# Designing a Nanobody Against a YlbF Family Regulator

A tyrosine near the end of a helix is the landmark of this site, offering a broad ring to pack against and a hydroxyl for hydrogen bonding. It belongs to our target, a YlbF family regulator from an unclassified Spirochaetota bacterium, possibly represented here by a single domain. All structures and binding effects below come from computation, with none measured.

Target sequence: MEEILKRANELGLLLKKTKAFSEFESISKEVESDPDASALLKKYNEIAETIQRKYELNSPIESYEKEMFRSLTEVVVSNELLRKYIKARDQYMELLLKIYEEIKDIT

Starting nanobody sequence: DVQLQESGGGLVQAGGSLRLSCAASGSALFAYPIGWWRQAPGKEREFVARISVLGETDLADSVKGRFTISIDSAENTLALQMNRLKPEDTAVYYCFATFNRRYWGQGTQVTVSS

Modelled complex:
Amino acid sequence: MEEILKRANELGLLLKKTKAFSEFESISKEVESDPDASALLKKYNEIAETIQRKYELNSPIESYEKEMFRSLTEVVVSNELLRKYIKARDQYMELLLKIYEEIKDIT
Amino acid sequence: DVQLQESGGGLVQAGGSLRLSCAASGSALFAYPIGWWRQAPGKEREFVARISVLGETDLADSVKGRFTISIDSAENTLALQMNRLKPEDTAVYYCFATFNRRYWGQGTQVTVSS
């Protein structure tokens, strides 16, 4: 068990050396430094988390929640900095999914 | 759990076309990315196509030029237009959506006869 965890830590360090990670880290810091972008992303993430929790609980999503998410999405995709953030996040998430598939194939 | 419902599968002759649709309660189209994977009998799941919240699309090389992924904004549904189908496209097609984790549909069978 301890050796598996050591290998997992080594994998994490290798992930941090990838271009996908460094680009995502760089753009994330730019977003954090931009008050308008960071506030917008926070609102977007909050409503997205609310909707996801309701999906997981099989609870109804209210019409105002759907409209708020759609409205925030339109503003997010119109923000040039957040567009770069989304692209970098998507690329990093794709790398993580590829790694997950390799682990799943072994087991 | 999130329910994604695929439709449009079926039996078609090689060279034919099918259009798959995917709908979700509350709209999985708000989450990035949304798209399609497929699994043929005895094979691993493989990526087919996805579309980002920015509207940017990515398709597997094996389907580029033949498949088109799109969102119907009026219906909040995901579509996969499959043209010039080949027997090797025979598989169960799953739609997926992503929030903090990936959600999968039940799958719809596509069978392409030679």

Numbering runs sequentially along each chain and follows no antibody scheme. Target residues are labelled as such, and all others belong to the nanobody.

In the starting model, the landmark, target Tyr55, meets the nanobody's framework and its third binding loop, CDR3. CDR2 lies against target Val77, Arg83, Ile86 and Lys87. Each mutant is built on the best design so far and compared with it.

## A31I/F99Y

Ala31 in CDR1 grazes target Phe69, while Phe99 in CDR3 packs against target Ile51, Gln52 and Tyr55. With both edits, predicted affinity increases, and they are kept.

Ile31 takes over the surface that Phe99 covered, Tyr99 makes only light contacts, and the Leu29 backbone gains a hydrogen bond to target Tyr55. Isoleucine plausibly fills this largely nonpolar patch well, but neither edit can take sole credit.

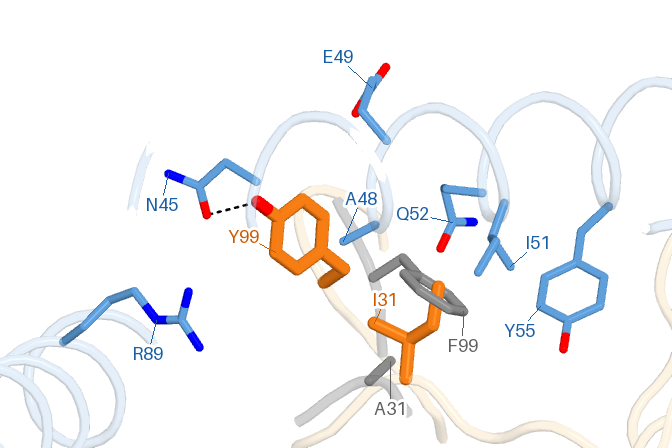
A31I and F99Y near target Ile51, Gln52 and Tyr55, with old side chains gray, new ones orange and target residues blue. Only one of the repeated predictions is pictured each time, with dashes for its possible hydrogen bonds; only those that persist from model to model count as bonds in the text.

## L29M/R50H

Leu29 in CDR1 rests on target Lys66 and Phe69, and Arg50 in CDR2 forms a salt bridge with target Glu94. This mutant underperforms in silico and is set aside.

Met29 reproduces the leucine's contacts, whereas His50 hardly reaches target Glu94. Histidine is shorter than arginine and mostly neutral, so the missing bridge is a possible cause.

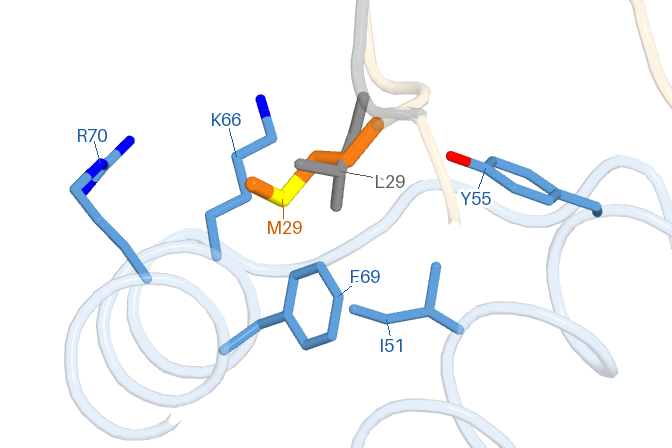
L29M beside target Tyr55, Lys66 and Phe69.

## F30Y/R101I

Phe30 in CDR1 brushes target Phe69, and Arg101 in CDR3 has no lasting contact. The pair raises predicted affinity and joins the best design so far.

The nanobody shifts on the target. Tyr30 packs against target Phe69, while Ile101 just reaches target Leu97. Ile31 gains packing on target Tyr44 and a backbone hydrogen bond to target Arg89, and framework Gln3 replaces Leu29 in bonding to target Tyr55. The benefit may come from this overall reseating.

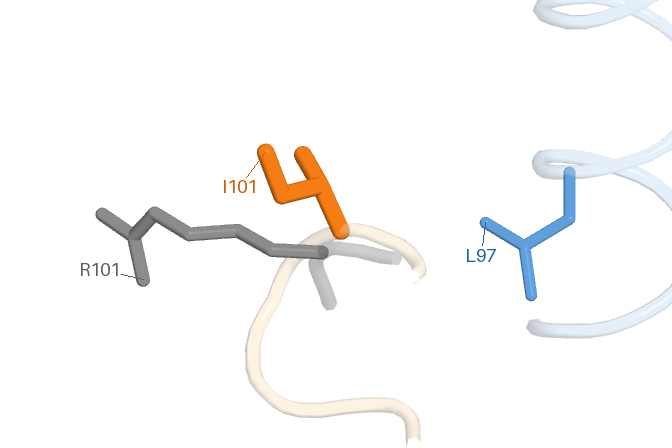
R101I near target Leu97, with the old binder overlaid on the new pose.

## L54E

Leu54 in CDR2 sits among target Val77, Arg83, Ile86 and Lys87. Predicted affinity decreases sharply with glutamate, and leucine stays.

The mutant cannot be placed reliably on the target. Two basic neighbours might seem to invite an acid, but arginine and lysine also have long hydrocarbon stems. Together with the valine and isoleucine, these probably form a greasy pocket where burying a charge is costly.

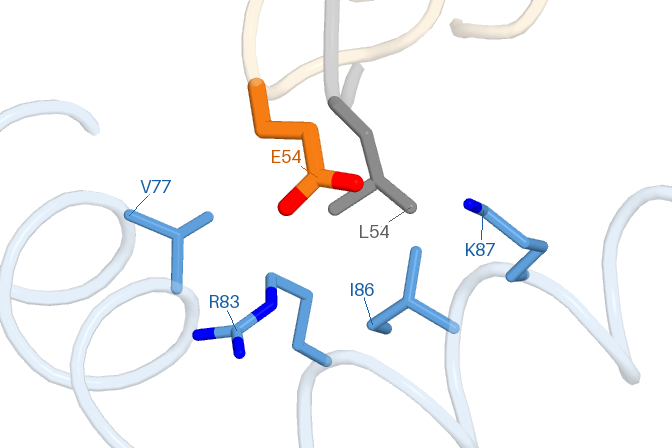
L54E among target Val77, Arg83, Ile86 and Lys87.

## S27T/Y32E

Both edits fall in CDR1, where Ser27 touches target Phe69 and Tyr32 lies on target Arg89 and Met93. The mutant underperforms badly in silico and is dropped.

In a shifted pose, Thr27 moves to target Tyr55, Glu32 finds no stable partner, and Arg102 loses its salt bridge to target Glu94. Removing the ring at 32 and adding bulk at 27 could both contribute.

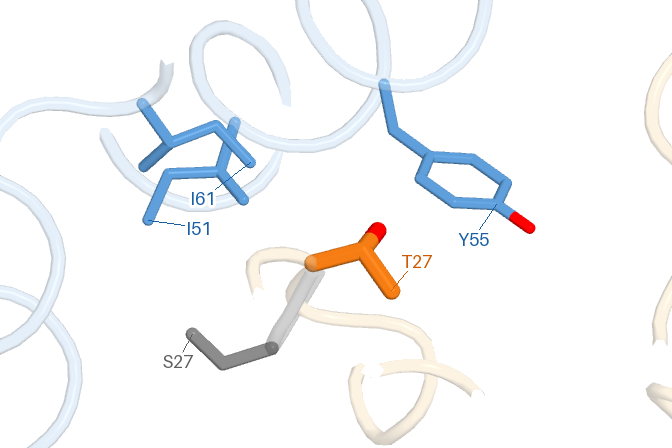
S27T near target Ile51, Tyr55 and Ile61, with the old binder overlaid on the new pose.

## R50Y/L54G

Arg50 now only skims target Glu94, while Leu54 occupies the pocket by target Val77 and Ile86. A large decrease in predicted affinity rules out this pair.

No trustworthy pose emerges. Glycine would leave the pocket empty, which fits the sensitivity seen with L54E, although Tyr50 may add its own penalty.

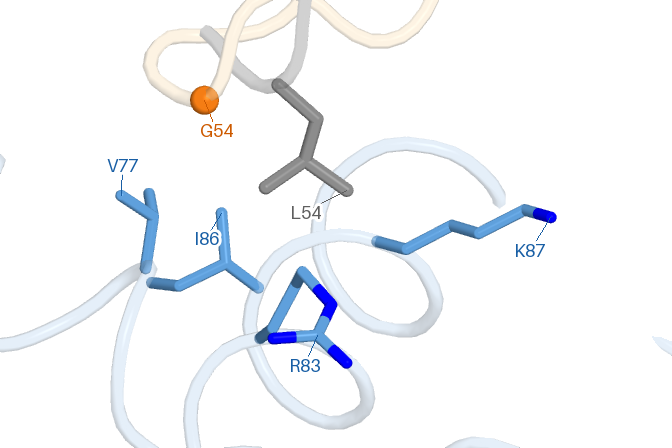
L54G at target Val77, Arg83, Ile86 and Lys87.

## L29F/Y30V

Leu29 lightly touches target Gln52, and Tyr30 packs against target Phe69. Predicted affinity decreases, so neither edit is retained.

Phe29 holds no steady contact, and Val30 only grazes target Gln52 and Phe69. Ile31 also loses its backbone bond to target Arg89. Valine is probably too short to replace the packing of one ring on another.

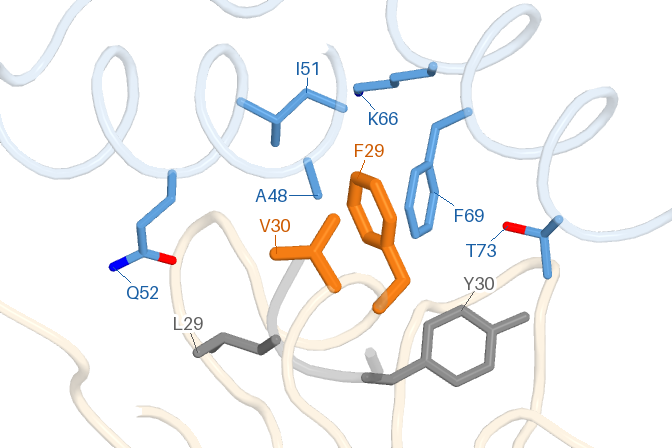
L29F and Y30V near target Gln52, Lys66 and Phe69.

## S27L

The small, polar Ser27 lies against target Phe69. Changing it alone to leucine gives a mutant that underperforms by a wide margin in silico, so serine remains.

The pose moves, leaving Leu27 in faint contact with target Gln52 and Tyr55, and the hydrogen bonds from Gln3 and Ile31 give way to other contacts. A larger side chain may not fit where the serine sits.

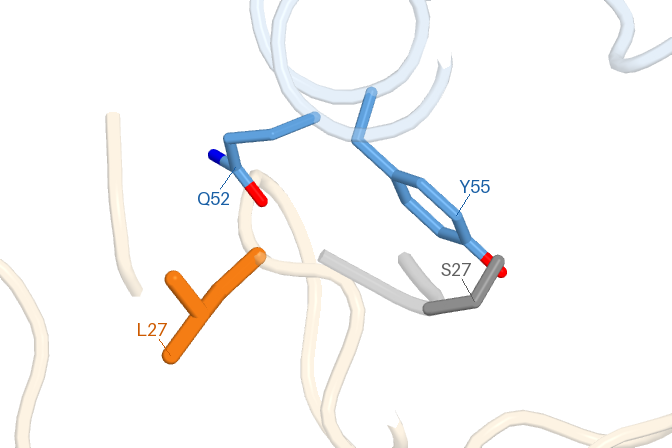
S27L near target Gln52 and Tyr55, with the old binder overlaid on the new pose.

## N100L/R102S

In CDR3, Asn100 brushes target Met93, while Arg102 bridges to target Glu94 and packs on target Leu97. Predicted affinity falls steeply, and both edits are discarded.

The nanobody shifts, with Leu100 barely meeting target Gln52 and Ser102 out of contact. Arginine offers a charged tip for the glutamate and a long stem for the leucine. Serine supplies neither, which likely explains part of the decrease.

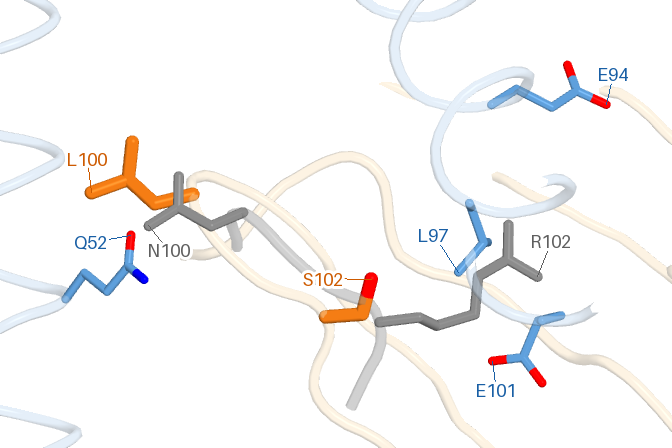
N100L and R102S near target Gln52, Glu94, Leu97 and Glu101.

## P33E/Y99V

Pro33 in CDR1 rests against target Asp90, and Tyr99 against target Gln52. In silico, the mutant underperforms severely and goes no further.

Without a dependable pose, we can reason only from the earlier structure. Glu33 would put one acid beside another and remove proline's backbone restraint, while Val99 would give up a broad ring.

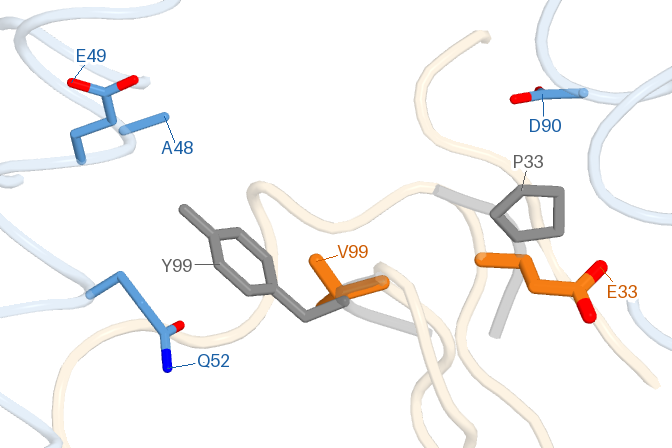
P33E and Y99V near target Ala48, Glu49, Gln52 and Asp90.

## S27M

This edit puts a long, flexible methionine in place of Ser27, the neighbour of target Phe69. Predicted affinity decreases greatly, and the edit is rejected.

Much as with leucine, the pose shifts and Met27 scarcely touches target Gln52 and Tyr55. Both branched and unbranched replacements do poorly, suggesting that the position needs a small or polar side chain.

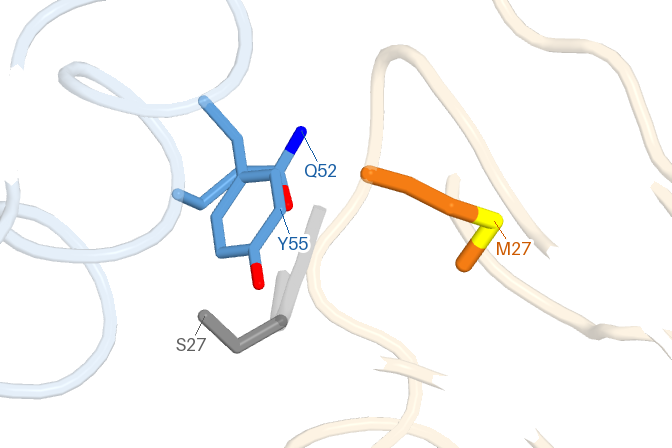
S27M near target Gln52 and Tyr55, with the old binder overlaid on the new pose.

## R50N/R102N

Arg50 is at the fringe of target Glu94, whereas Arg102 pairs with that glutamate and lies along target Leu97. The double asparagine mutant underperforms in silico, so both arginines stay.

Neither asparagine keeps a steady contact. Farther away, Tyr30 loses its packing on target Phe69, and Ile31 on target Tyr44. Removing the positive charges near target Glu94 is a likely cost, though their roles are not separated.

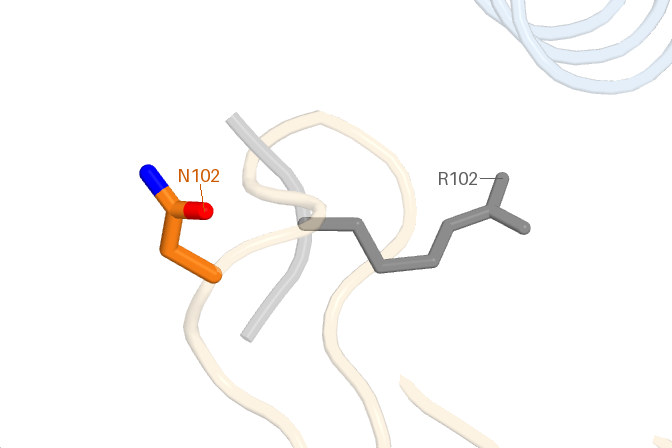
R102N, with the old binder overlaid on the new pose and no target residue near enough to draw.

## Y32P/E56S

Tyr32 covers target Arg89 and Met93, and the nanobody's Glu56, in CDR2, forms a salt bridge with target Lys87. The result is a large drop in predicted affinity, and the pair is abandoned.

The complex cannot be modelled with confidence. Proline removes a ring and may distort CDR1, while serine removes a complementary charge. Either could be responsible.

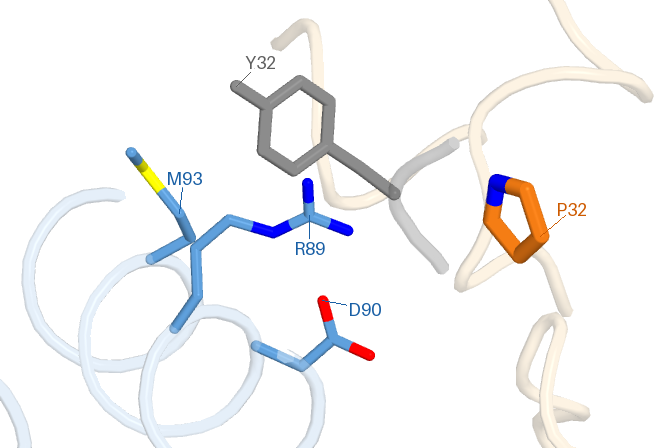
Y32P beside target Arg89, Asp90 and Met93.

## Y32H/Y99F

Here two tyrosines become other aromatic residues: Tyr32, on target Arg89 and Met93, and Tyr99, on target Gln52. Predicted affinity decreases, leaving the best design so far unchanged.

Phe99 still packs on target Gln52, but His32 makes only glancing contact with target Arg89 and Asp90. The smaller, more polar histidine may pack less well, though the missing hydroxyl at 99 could also matter.

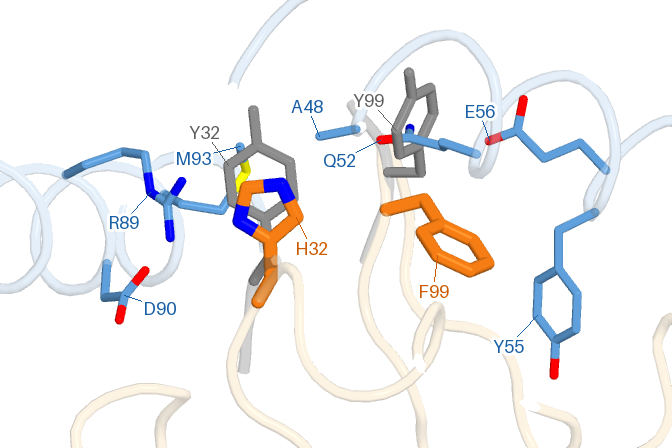
Y32H and Y99F near target Gln52, Arg89, Asp90 and Met93.

## E56K

This edit reverses the charge of the nanobody's Glu56, the partner of target Lys87. The mutant underperforms dramatically in silico and is not kept.

No convincing pose is found. Lysine would break the salt bridge and bring a positive charge toward target Lys87 and nearby Arg83, so repulsion is a natural explanation.

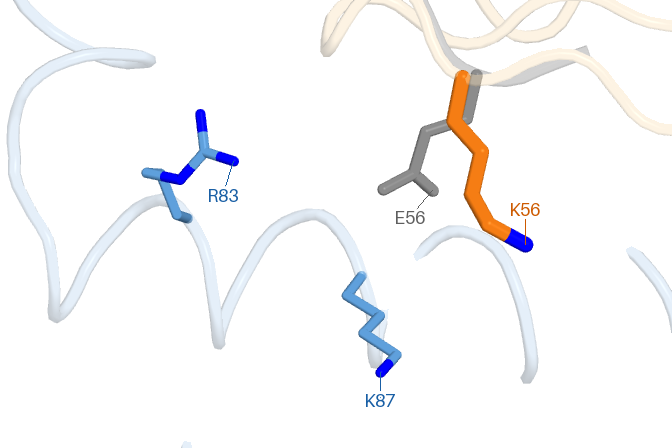
E56K near target Arg83 and Lys87.

## Y32F

Tyr32, which packs on target Arg89 and Met93, loses only its hydroxyl. This mutant outperforms the best design so far in silico and replaces it.

The pose shifts, and Phe32 now packs against target Phe69. Ser27, Ala28 and Tyr30 gain packing on target Ile61, Tyr55 and Ile51, respectively. A fully nonpolar ring seems to let CDR1 settle onto this hydrophobic surface. Gln3 and Ile31 lose the same contacts as in S27L and S27M, so those losses alone cannot explain the earlier outcomes.

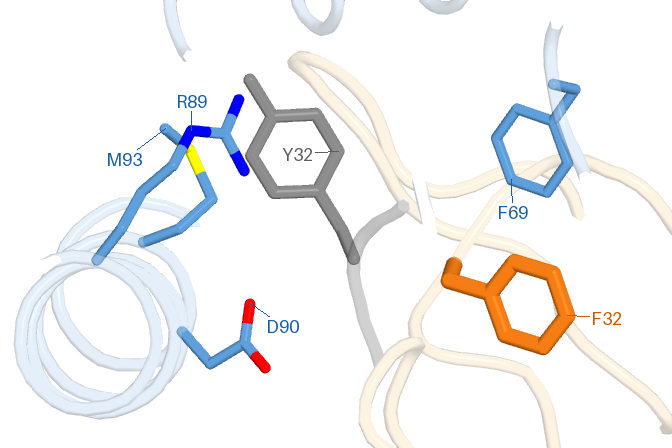
Y32F with target Phe69, Arg89, Asp90 and Met93.

## E56D

The nanobody's Glu56, still paired with target Lys87, is shortened by one carbon. Predicted affinity is essentially unchanged, and glutamate is retained.

Asp56 preserves the salt bridge. Set beside E56K, this suggests that charge matters more here than exact reach.

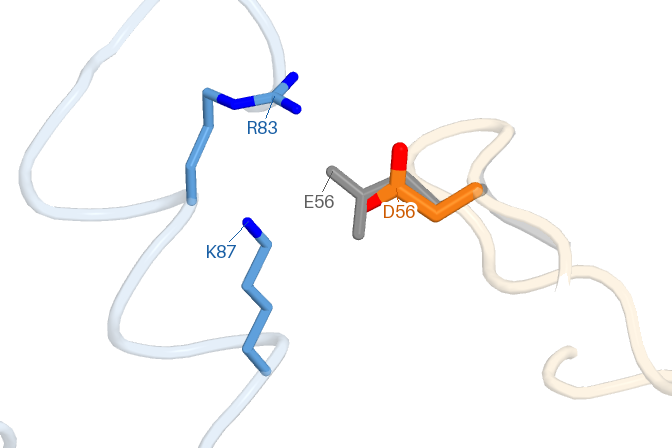
E56D near target Arg83 and Lys87.

## What this target wants from a binder

The best design overall is the Y32F mutant, which carries F30Y/A31I/Y32F/F99Y/R101I relative to the start. Its predicted affinity is much higher than the starting nanobody's, and its interface is modelled with confidence.

Final sequence: DVQLQESGGGLVQAGGSLRLSCAASGSALYIFPIGWWRQAPGKEREFVARISVLGETDLADSVKGRFTISIDSAENTLALQMNRLKPEDTAVYYCFATYNIRYWGQGTQVTVSS

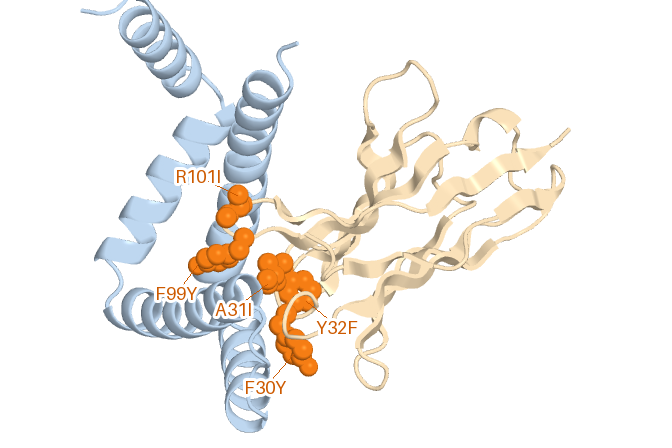
The final complex, with the target pale blue, the binder pale orange and side chains that differ from the start as orange spheres.

The predictions favor a CDR1 that covers target Ile51, Tyr55, Ile61 and Phe69 with aromatic and aliphatic side chains: Tyr30, Ile31 and Phe32. Of these, only Phe32 is supported by a single edit. Position 27 does best as serine, which in the final model hydrogen bonds to the backbone of target Ile51 and Tyr55.

In CDR2, they favor a hydrophobic Leu54 in the pocket of target Val77, Arg83, Ile86 and Lys87, with either acid at 56 facing target Lys87. In CDR3, the final model has Tyr99 hydrogen bonding to target Asn45, Tyr103 to target Gln52 and Glu56, and Arg102 spanning target Glu94 and Leu97. The evidence for keeping Tyr99 and Arg102 comes from paired edits, and Tyr103 is never varied.

The clearest things to avoid, by these predictions, are a bulky hydrophobic residue at 27, an acid at 54 and a positive charge at 56. Paired edits also caution against removing the rings at 30, 32 and 99, placing an acid at 33, or replacing the arginines at 50 and 102.